The target was large ribosomal subunit protein uL24 from Gammaproteobacteria.

Target sequence: MRKIRQEDQVIVIAGRDKGKRGEVVRVLDDDRLVVAGVNLVKKHQRANPQANQQGGILEREAPIHVSNVAIYNEESDRPDRVGIRVEDGRRVRYFKSDGSLVDGE

Starting nanobody binder, numbered sequentially along the chain: EVQLVESGGGLVQPGGSLRLSCTTSTSLYRLISMGWYRQAPGKQRELVASILIDGSTKYADSMKGRFTISRDNARNTVFLEMNNLTTEDTAVYYCNAYDFGPSGDAEDYWGQGTQVTVSS

Computed backbone of the complex, before any changes:
């Protein structure tokens, strides 16, 4: 079970994008994430007249390490670290500050 | 370590207004959030208002519409404008800063507090 999962709402807590919010759109195997609107990089795209595409500079999300984000805790209205514990025979994610469940059960 | 200094408290009549200030030793751009909490005698410390690094704000339900949190990043200062005060607003008001340390642990920093007394 991963601490950060696809569709989590996260806030960047370190680095150049500190303070930006975004949804996790992809979780990668090497403890990296792609977060919507975060860590945008420029990429040159060649023109493709056959596909009616004009060339130019595009912005795309590059991966960011999981240690640079925290899940938004709606109870405390701030980002918070999560842990994993066993409740009723299953693993659950909980917010470390107040012990509440991340997934609301 | 983040140091916080509150000012602007005092005695005010019901229906009056006060503006609290909190100056930080650290740039506001670096802190994840700033906030104001209060503690009345015999009660638990409670959130009044908070402002996240991106500028979004939250207010406790009982303060909605009467209190405004704002910031001046150039002066490393956060404000609480309090209007239509009642005797129930009497408390010590504490400035709070919240961030993550180098180890990734969440950290809260507190000021010494400023007294607000609402009395006729």
């Amino acid at each position: 079970m991963r601490k950060i999962r696809q569709e989590d709402q996260v806030i960047v807590i370190a680095g150049r994008d500190k303070g930006k919010r975004g949804e996790v759109v992809r979780v990668l195997d090497d403890d990296r994430l792609v977060v919507a609107g975060v860590n945008l990089v420029k990429k040159h795209q060649r023109a493709n007249p056959q596909a009616n595409q004009q060339g130019g500079i595009l912005e795309r999300e590059a991966p960011i390490h999981v240690s640079n984000v925290a899940i938004y805790n709606e109870e405390s209205d701030r980002p918070d670290r999560v842990g994993i514990r066993v409740e009723d025979g299953r693993r659950v994610r909980y917010f470390k500050s107040d012990g509440s469940l991340v997934d609301g059960e | 370590e983040v140091q916080l200094v509150e000012s602007g408290g005092g005695l005010v009549q019901p229906g009056g207004s006060l503006r609290l200030s909190c100056t930080t030793s650290t740039s506001l751009y670096r802190l994840i959030s700033m906030g104001w909490y209060r503690q009345a005698p015999g009660k638990q410390r409670e959130l009044v208002a908070s402002i996240l690094i991106d500028g979004s704000t939250k207010y406790a339900d009982s303060m909605k519409g009467r209190f405004t949190i704002s910031r001046d990043n150039a002066r490393n200062t956060v404000f609480l404008e309090m209007n239509n005060l009642t005797t129930e607003d009497t408390a010590v008001y504490y400035c709070n800063a919240y961030d993550f340390g180098p180890s990734g642990d969440a950290e809260d920093y507190w000021g010494q507090g400023t007294q607000v007394t609402v009395s006729s």

All structures and binding outcomes described here were computed rather than measured.

The first trial changed tyrosine 98 to leucine and phenylalanine 100 to leucine in the binder's CDR3 loop. Tyr98 lay against target Arg78 and Pro79, hydrogen-bonding to the latter's backbone, while Phe100 touched target Ile13, Pro79 and Arg81. Honestly, the mutant looked like a large step backward in predicted binding. It could not be placed reliably on the target; perhaps the leucines covered too little of the surface the rings had occupied.

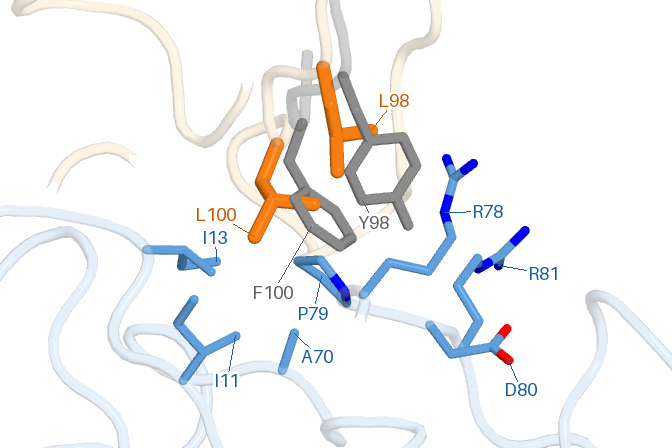
Tyrosine 98 and phenylalanine 100 to leucine near target Ile13, Arg78 and Pro79, with old side chains gray, new ones orange and target residues blue. Dashes in these pictures mark polar contacts in a single prediction; only those that persist from model to model count as bonds in the text.

The second trial changed arginine 30 to lysine in CDR1 and aspartate 99 to glutamate in CDR3. Both original residues held target Lys18, Arg30 through a backbone hydrogen bond and Asp99 through a salt bridge. Carrying these mutations, the binder formed a weaker predicted interaction than the baseline, the best design so far. No dependable pose emerged. Both charges were preserved, so side-chain length or shape probably mattered.

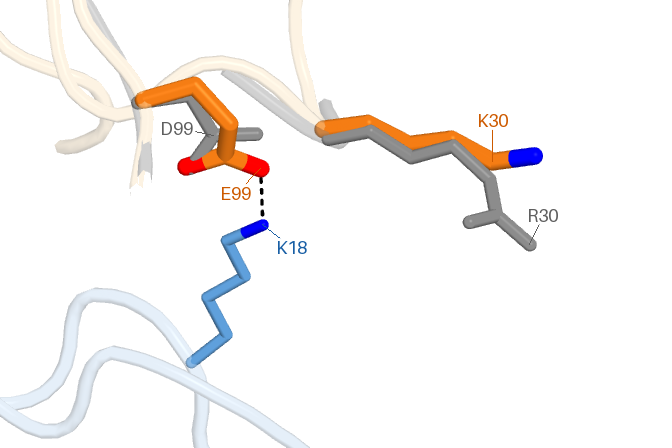
Arginine 30 to lysine and aspartate 99 to glutamate, beside target Lys18.

Next came arginine 30 to phenylalanine and phenylalanine 100 to proline, at the binder's contacts with target Lys18 and the Ile13 and Pro79 patch, respectively. The pair was expected to lower affinity sharply. The binding geometry was uncertain, though proline restricts the backbone and may have distorted CDR3.

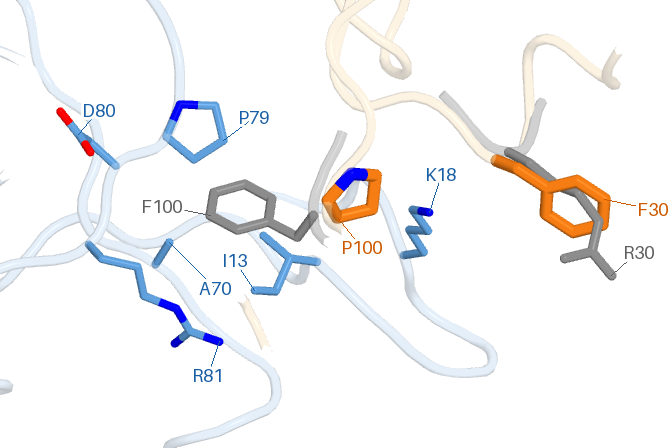
Arginine 30 to phenylalanine and phenylalanine 100 to proline, overlaid on the earlier pose near target Ile13, Lys18 and Pro79.

The fourth trial changed aspartate 54 to phenylalanine and lysine 58 to methionine in CDR2. Asp54 formed a salt bridge with target Arg21, while Lys58 touched target Asp77 and hydrogen-bonded to the Glu74 backbone. Introducing both brought a steep decline in predicted binding. No trustworthy pose resulted, but removing charges that complemented the target was a plausible cause.

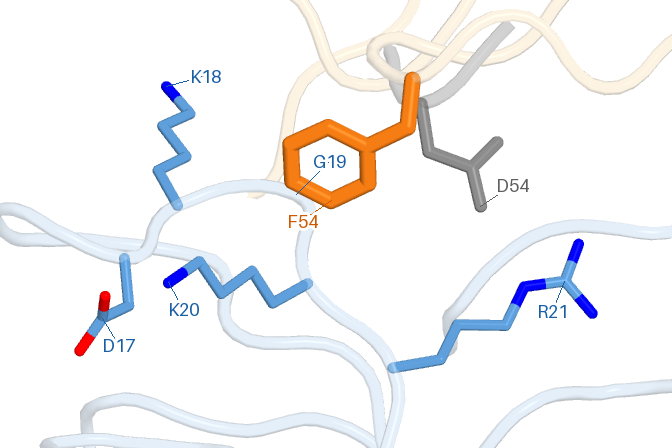
Aspartate 54 to phenylalanine, overlaid on the earlier pose near target Arg21.

The fifth trial changed leucine 52 to arginine in CDR2 and aspartate 108 to threonine in CDR3. Leu52 rested against target Arg78, with which Asp108 formed a salt bridge. For this variant, modelled binding deteriorated greatly. Its placement was unresolved, but adding a positive charge and removing a negative one near Arg78 was probably unfavorable.

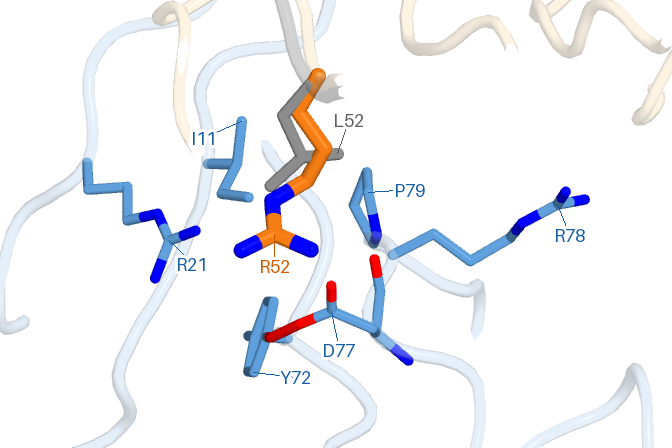
Leucine 52 to arginine, overlaid on the earlier pose near target Arg21, Asp77 and Arg78.

Serine 33 to tryptophan in CDR1 then accompanied aspartate 108 to glutamate. Binder Ser33 only grazed target Arg78, the partner of Asp108. Frankly, the prediction looked like a big step backward. No reliable complex emerged; tryptophan may have crowded the interface, or the longer acid may have misplaced the salt bridge.

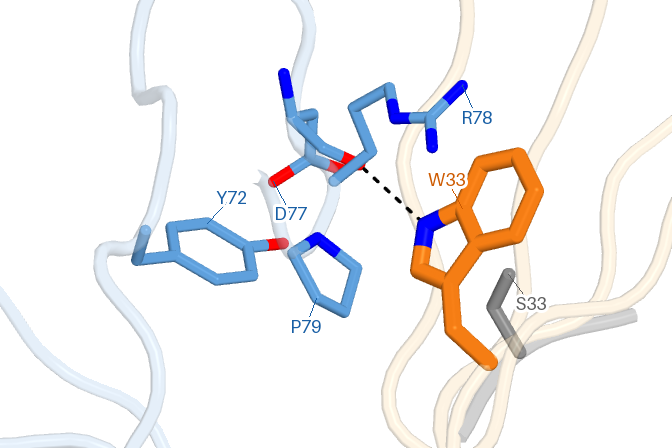
Serine 33 to tryptophan, near target Asp77 and Arg78.

The seventh trial changed only phenylalanine 100 to methionine, replacing the binder's ring against target Ile13, Pro79 and Arg81. Carrying it, the binder formed a stronger predicted interaction and became the baseline. Met100 kept those neighbors and added target Asp80, suggesting that a flexible hydrophobic chain fitted the patch better. The gain came although binder Ile53 lost contact with target Lys18, Asp54 lost its salt bridge to target Arg21, and Gly104 lost its backbone hydrogen bond to target Arg81.

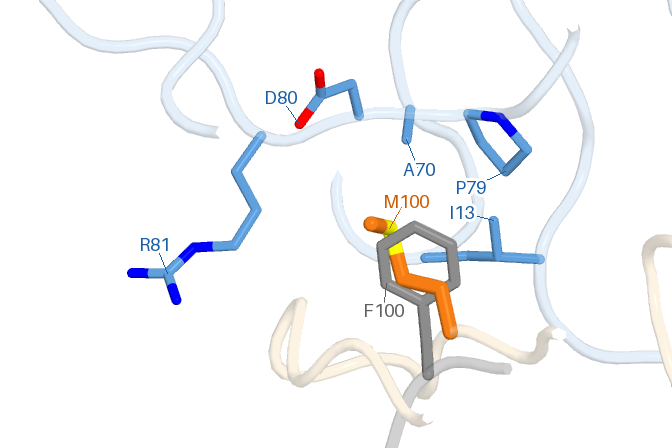
Phenylalanine 100 to methionine, near target Ile13, Pro79, Asp80 and Arg81.

The eighth trial changed tyrosine 98 to threonine, where the binder's ring met target Arg78 and Pro79. This mutation was expected to lower affinity severely. The variant had no convincing pose, probably because a short, branched side chain could not replace the broad aromatic face.

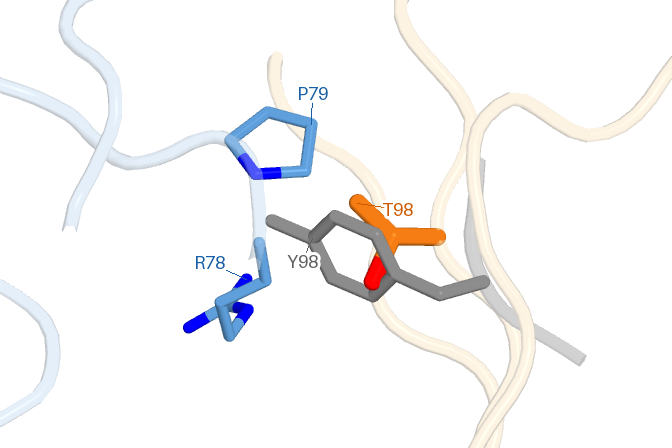
Tyrosine 98 to threonine, beside target Arg78 and Pro79.

The ninth trial combined serine 33 to threonine with tyrosine 98 to phenylalanine. Binder Ser33 brushed target Asp77 and Arg78, and Tyr98 still hydrogen-bonded to the backbone of target Pro79. Introducing the pair gave an improvement in predicted binding, and both joined the baseline. Thr33 hydrogen-bonded to the backbone of target Asp77, while Phe98 kept the ring contacts without the hydrogen bond. Binder Leu52, Ile53 and Lys58 also gained contacts with target Arg21, Lys18 and Glu75, respectively. The tyrosine hydroxyl seemed dispensable, though neither mutation could be credited alone.

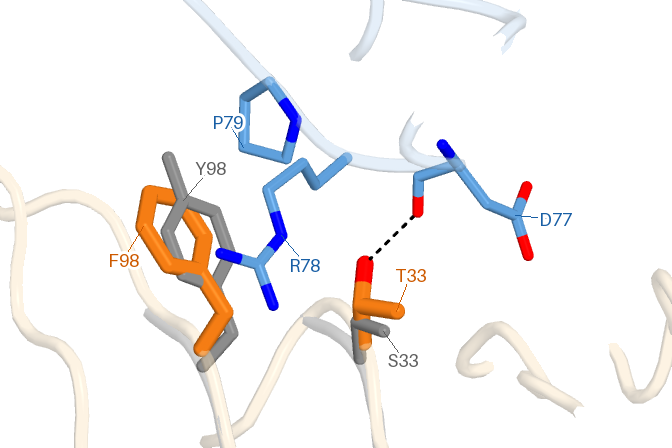
Serine 33 to threonine and tyrosine 98 to phenylalanine, near target Asp77, Arg78 and Pro79.

Isoleucine 53 to leucine in CDR2 was then paired with methionine 100 to phenylalanine. Binder Ile53 lay against target Lys18 and Gly19, and Met100 against target Ile13, Pro79 and Asp80. For this variant, computed binding deteriorated sharply, and the pose was uncertain. Undoing the helpful methionine probably contributed, but Leu53 may have too.

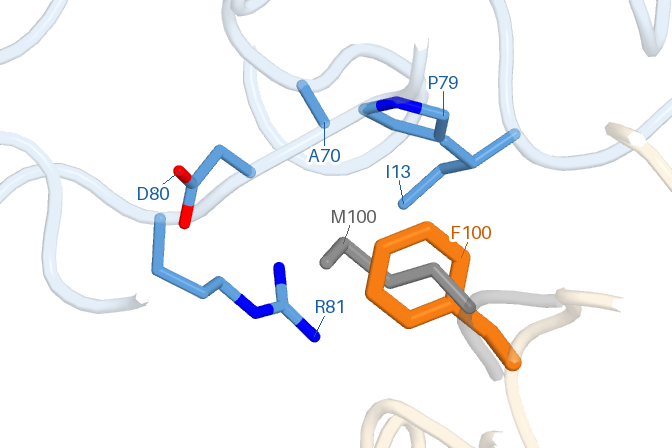
Methionine 100 to phenylalanine, near target Ile13, Pro79 and Asp80.

The eleventh trial changed threonine 33 to isoleucine and, in CDR2, isoleucine 51 to leucine. Binder Thr33 hydrogen-bonded to the backbone of target Asp77, a residue Ile51 scarcely reached. Honestly, the modelled mutant looked like a major setback. Ile33 leaned on target Arg78 instead, and Leu51 made no consistent contact. Binder Ser50 and Leu52 lost hold of Asp77, although Lys58 gained a salt bridge to it and binder Asp105 gained one to target Arg81. Losing the hydrogen bonds around Asp77 may have outweighed those additions.

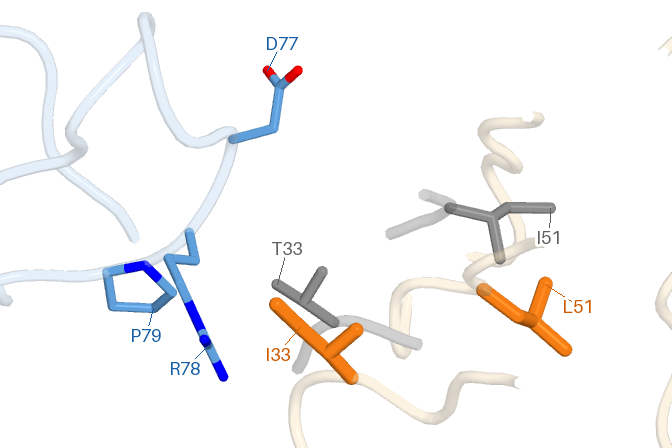
Threonine 33 to isoleucine and isoleucine 51 to leucine, near target Asp77 and Arg78.

The twelfth trial changed isoleucine 53 to leucine and phenylalanine 98 to tyrosine. Binder Ile53 touched target Lys18 and Gly19, and Phe98 touched target Arg78 and Pro79. Carrying both, the binder formed a weaker predicted interaction than the baseline. Those contacts survived, and Tyr98 regained its hydrogen bond to Pro79, so the contacts did not explain the decline.

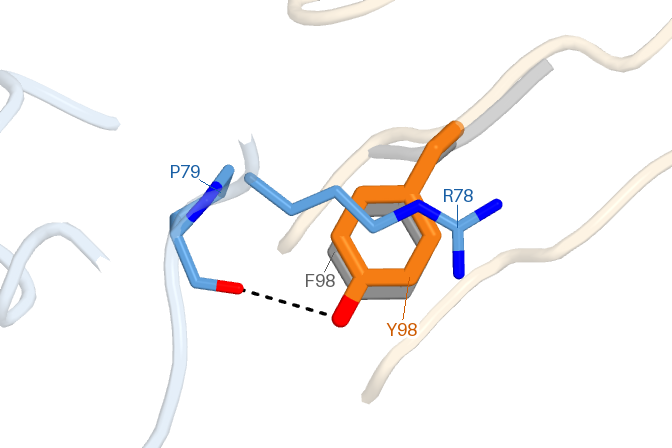
Phenylalanine 98 to tyrosine, beside target Arg78 and Pro79.

Next, CDR2 received isoleucine 53 to valine and serine 56 to isoleucine. Ile53 met target Lys18 and Gly19, while Ser56 hydrogen-bonded to target Arg21. These mutations were expected to lower affinity greatly. Val53 reached only Gly19, Ile56 touched Arg21 without a hydrogen bond, and binder Leu52 lost contact with that arginine. Shorter reach, the missing hydroxyl or both could have been responsible.

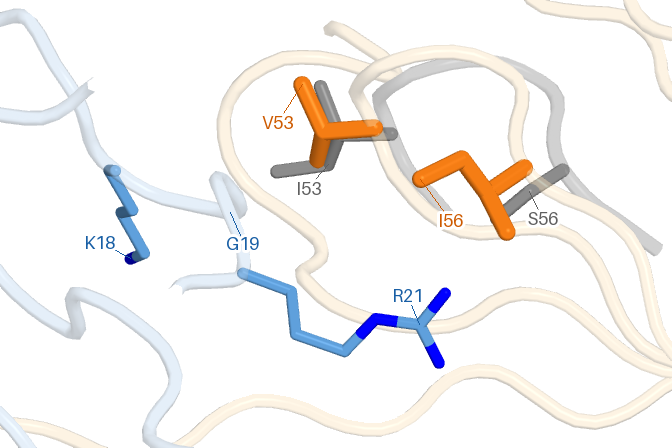
Isoleucine 53 to valine and serine 56 to isoleucine, near target Lys18, Gly19 and Arg21.

The fourteenth trial changed isoleucine 32 to threonine in CDR1, where Ile32 nestled among target Ile11, Ile13, Lys18 and Pro79. Introducing it produced essentially no shift in predicted binding, and the baseline kept Ile32. Thr32 retained only Ile11 and Pro79, while binder Thr33 gained contact with target Arg78, possibly compensating.

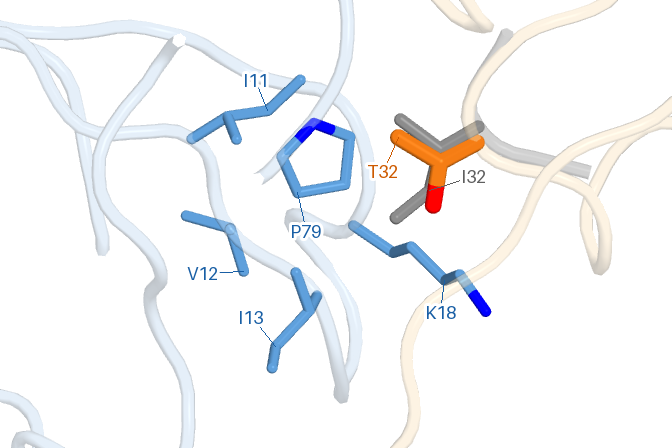
Isoleucine 32 to threonine, among target Ile11, Ile13, Lys18 and Pro79.

The fifteenth trial combined arginine 30 to asparagine with glutamate 107 to serine in CDR3. Binder Arg30 made a backbone hydrogen bond to target Lys18, whereas Glu107 had no lasting target contact. For this variant, predicted binding improved, and both mutations entered the baseline. Asn30 kept the backbone bond and Ser107 likewise lacked a stable partner, leaving the gain unexplained by contacts.

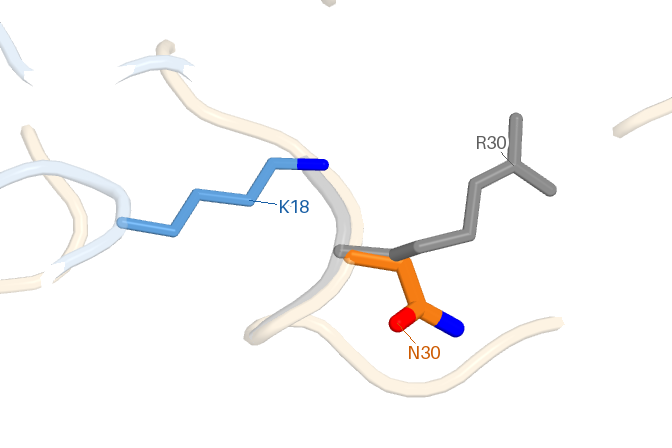
Arginine 30 to asparagine, beside target Lys18.

Isoleucine 32 to threonine then accompanied isoleucine 53 to leucine. Binder Ile32 touched target Ile11, Ile13, Lys18 and Pro79, and Ile53 touched target Lys18 and Gly19. In the prediction, this mutant looked like a step backward. Thr32 retained only Pro79, while Leu53 kept its neighbors. Binder Leu52 lost target Arg21, and binder Pro102 gained target Ala14. Since Thr32 alone had been tolerated on the previous baseline, Leu53 or the combination was the likelier cause.

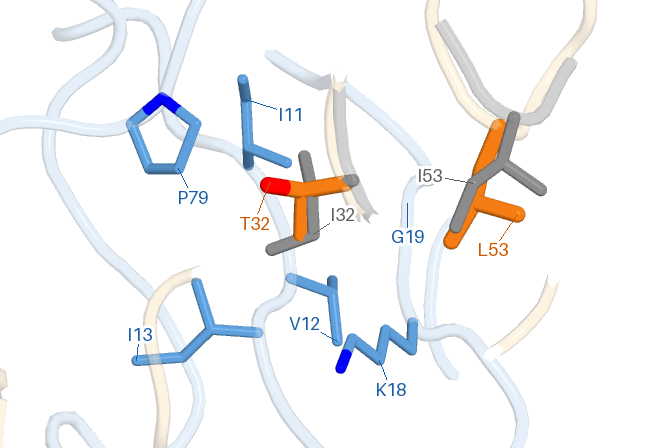
Isoleucine 32 to threonine and isoleucine 53 to leucine, near target Ile11, Lys18, Gly19 and Pro79.

The seventeenth trial changed isoleucine 53 to leucine and aspartate 54 to glycine. Binder Ile53 rested on target Lys18 and Gly19, but Asp54 no longer had a regular target partner. Carrying these mutations, the binder formed a much weaker predicted interaction than the baseline. Its pose was unreliable; glycine may have loosened CDR2, adding to any cost of leucine.

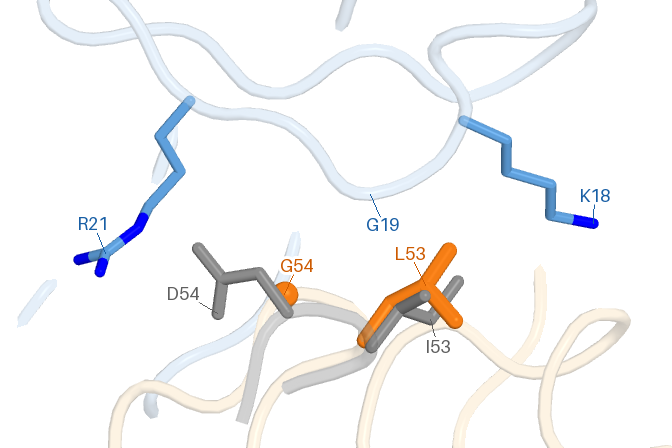
Isoleucine 53 to leucine and aspartate 54 to glycine, overlaid on the earlier pose near target Lys18, Gly19 and Arg21.

The best design came from the fifteenth trial and carried Asn30, Thr33, Phe98, Met100 and Ser107. It was predicted to bind far better than the starting nanobody, with a confidently modelled interface.

Final sequence: EVQLVESGGGLVQPGGSLRLSCTTSTSLYNLITMGWYRQAPGKQRELVASILIDGSTKYADSMKGRFTISRDNARNTVFLEMNNLTTEDTAVYYCNAFDMGPSGDASDYWGQGTQVTVSS

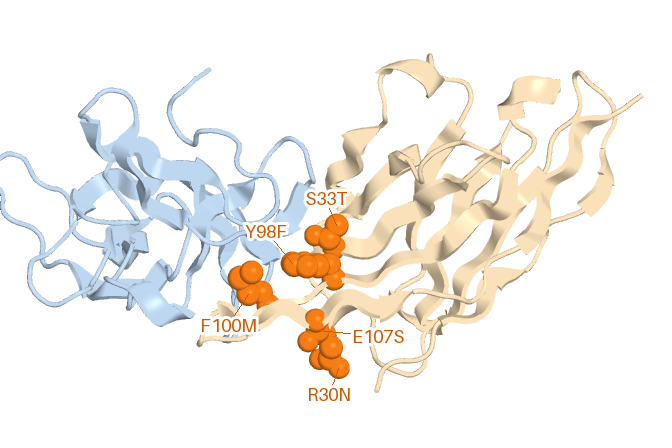
The final complex, with the target pale blue, the binder pale orange and side chains differing from the start as orange spheres.

Overall, the predictions favored hydrophobic cover around target Ile11, Ile13 and Pro79. In the binder, that meant flexible methionine at 100, an aromatic ring at 98 that also met target Arg78, and isoleucine at 32, although threonine alone was tolerated there. Binder Leu52 and Ile53 extended the cover toward target Arg21, Lys18 and Gly19. Every variant replacing Ile53 fared worse, though none changed it alone.

The favored polar contacts paired binder acids Asp99 and Asp108 with target Lys18 and Arg78, supported respectively by the backbone at binder position 30 and by binder Asn96. Small hydroxyl-bearing binder residues supplied further hydrogen bonds: Thr33 and Ser50 to target Asp77, and Ser56 to target Arg21.

The predictions argued most directly against losing the ring at binder position 98. Less certainly, because the mutations came in pairs, they disfavored bulky hydrophobic residues at 33 or 56, positive charge at 52, methionine at 58, leucine or proline at 100, and replacing the aspartates at 54, 99 or 108.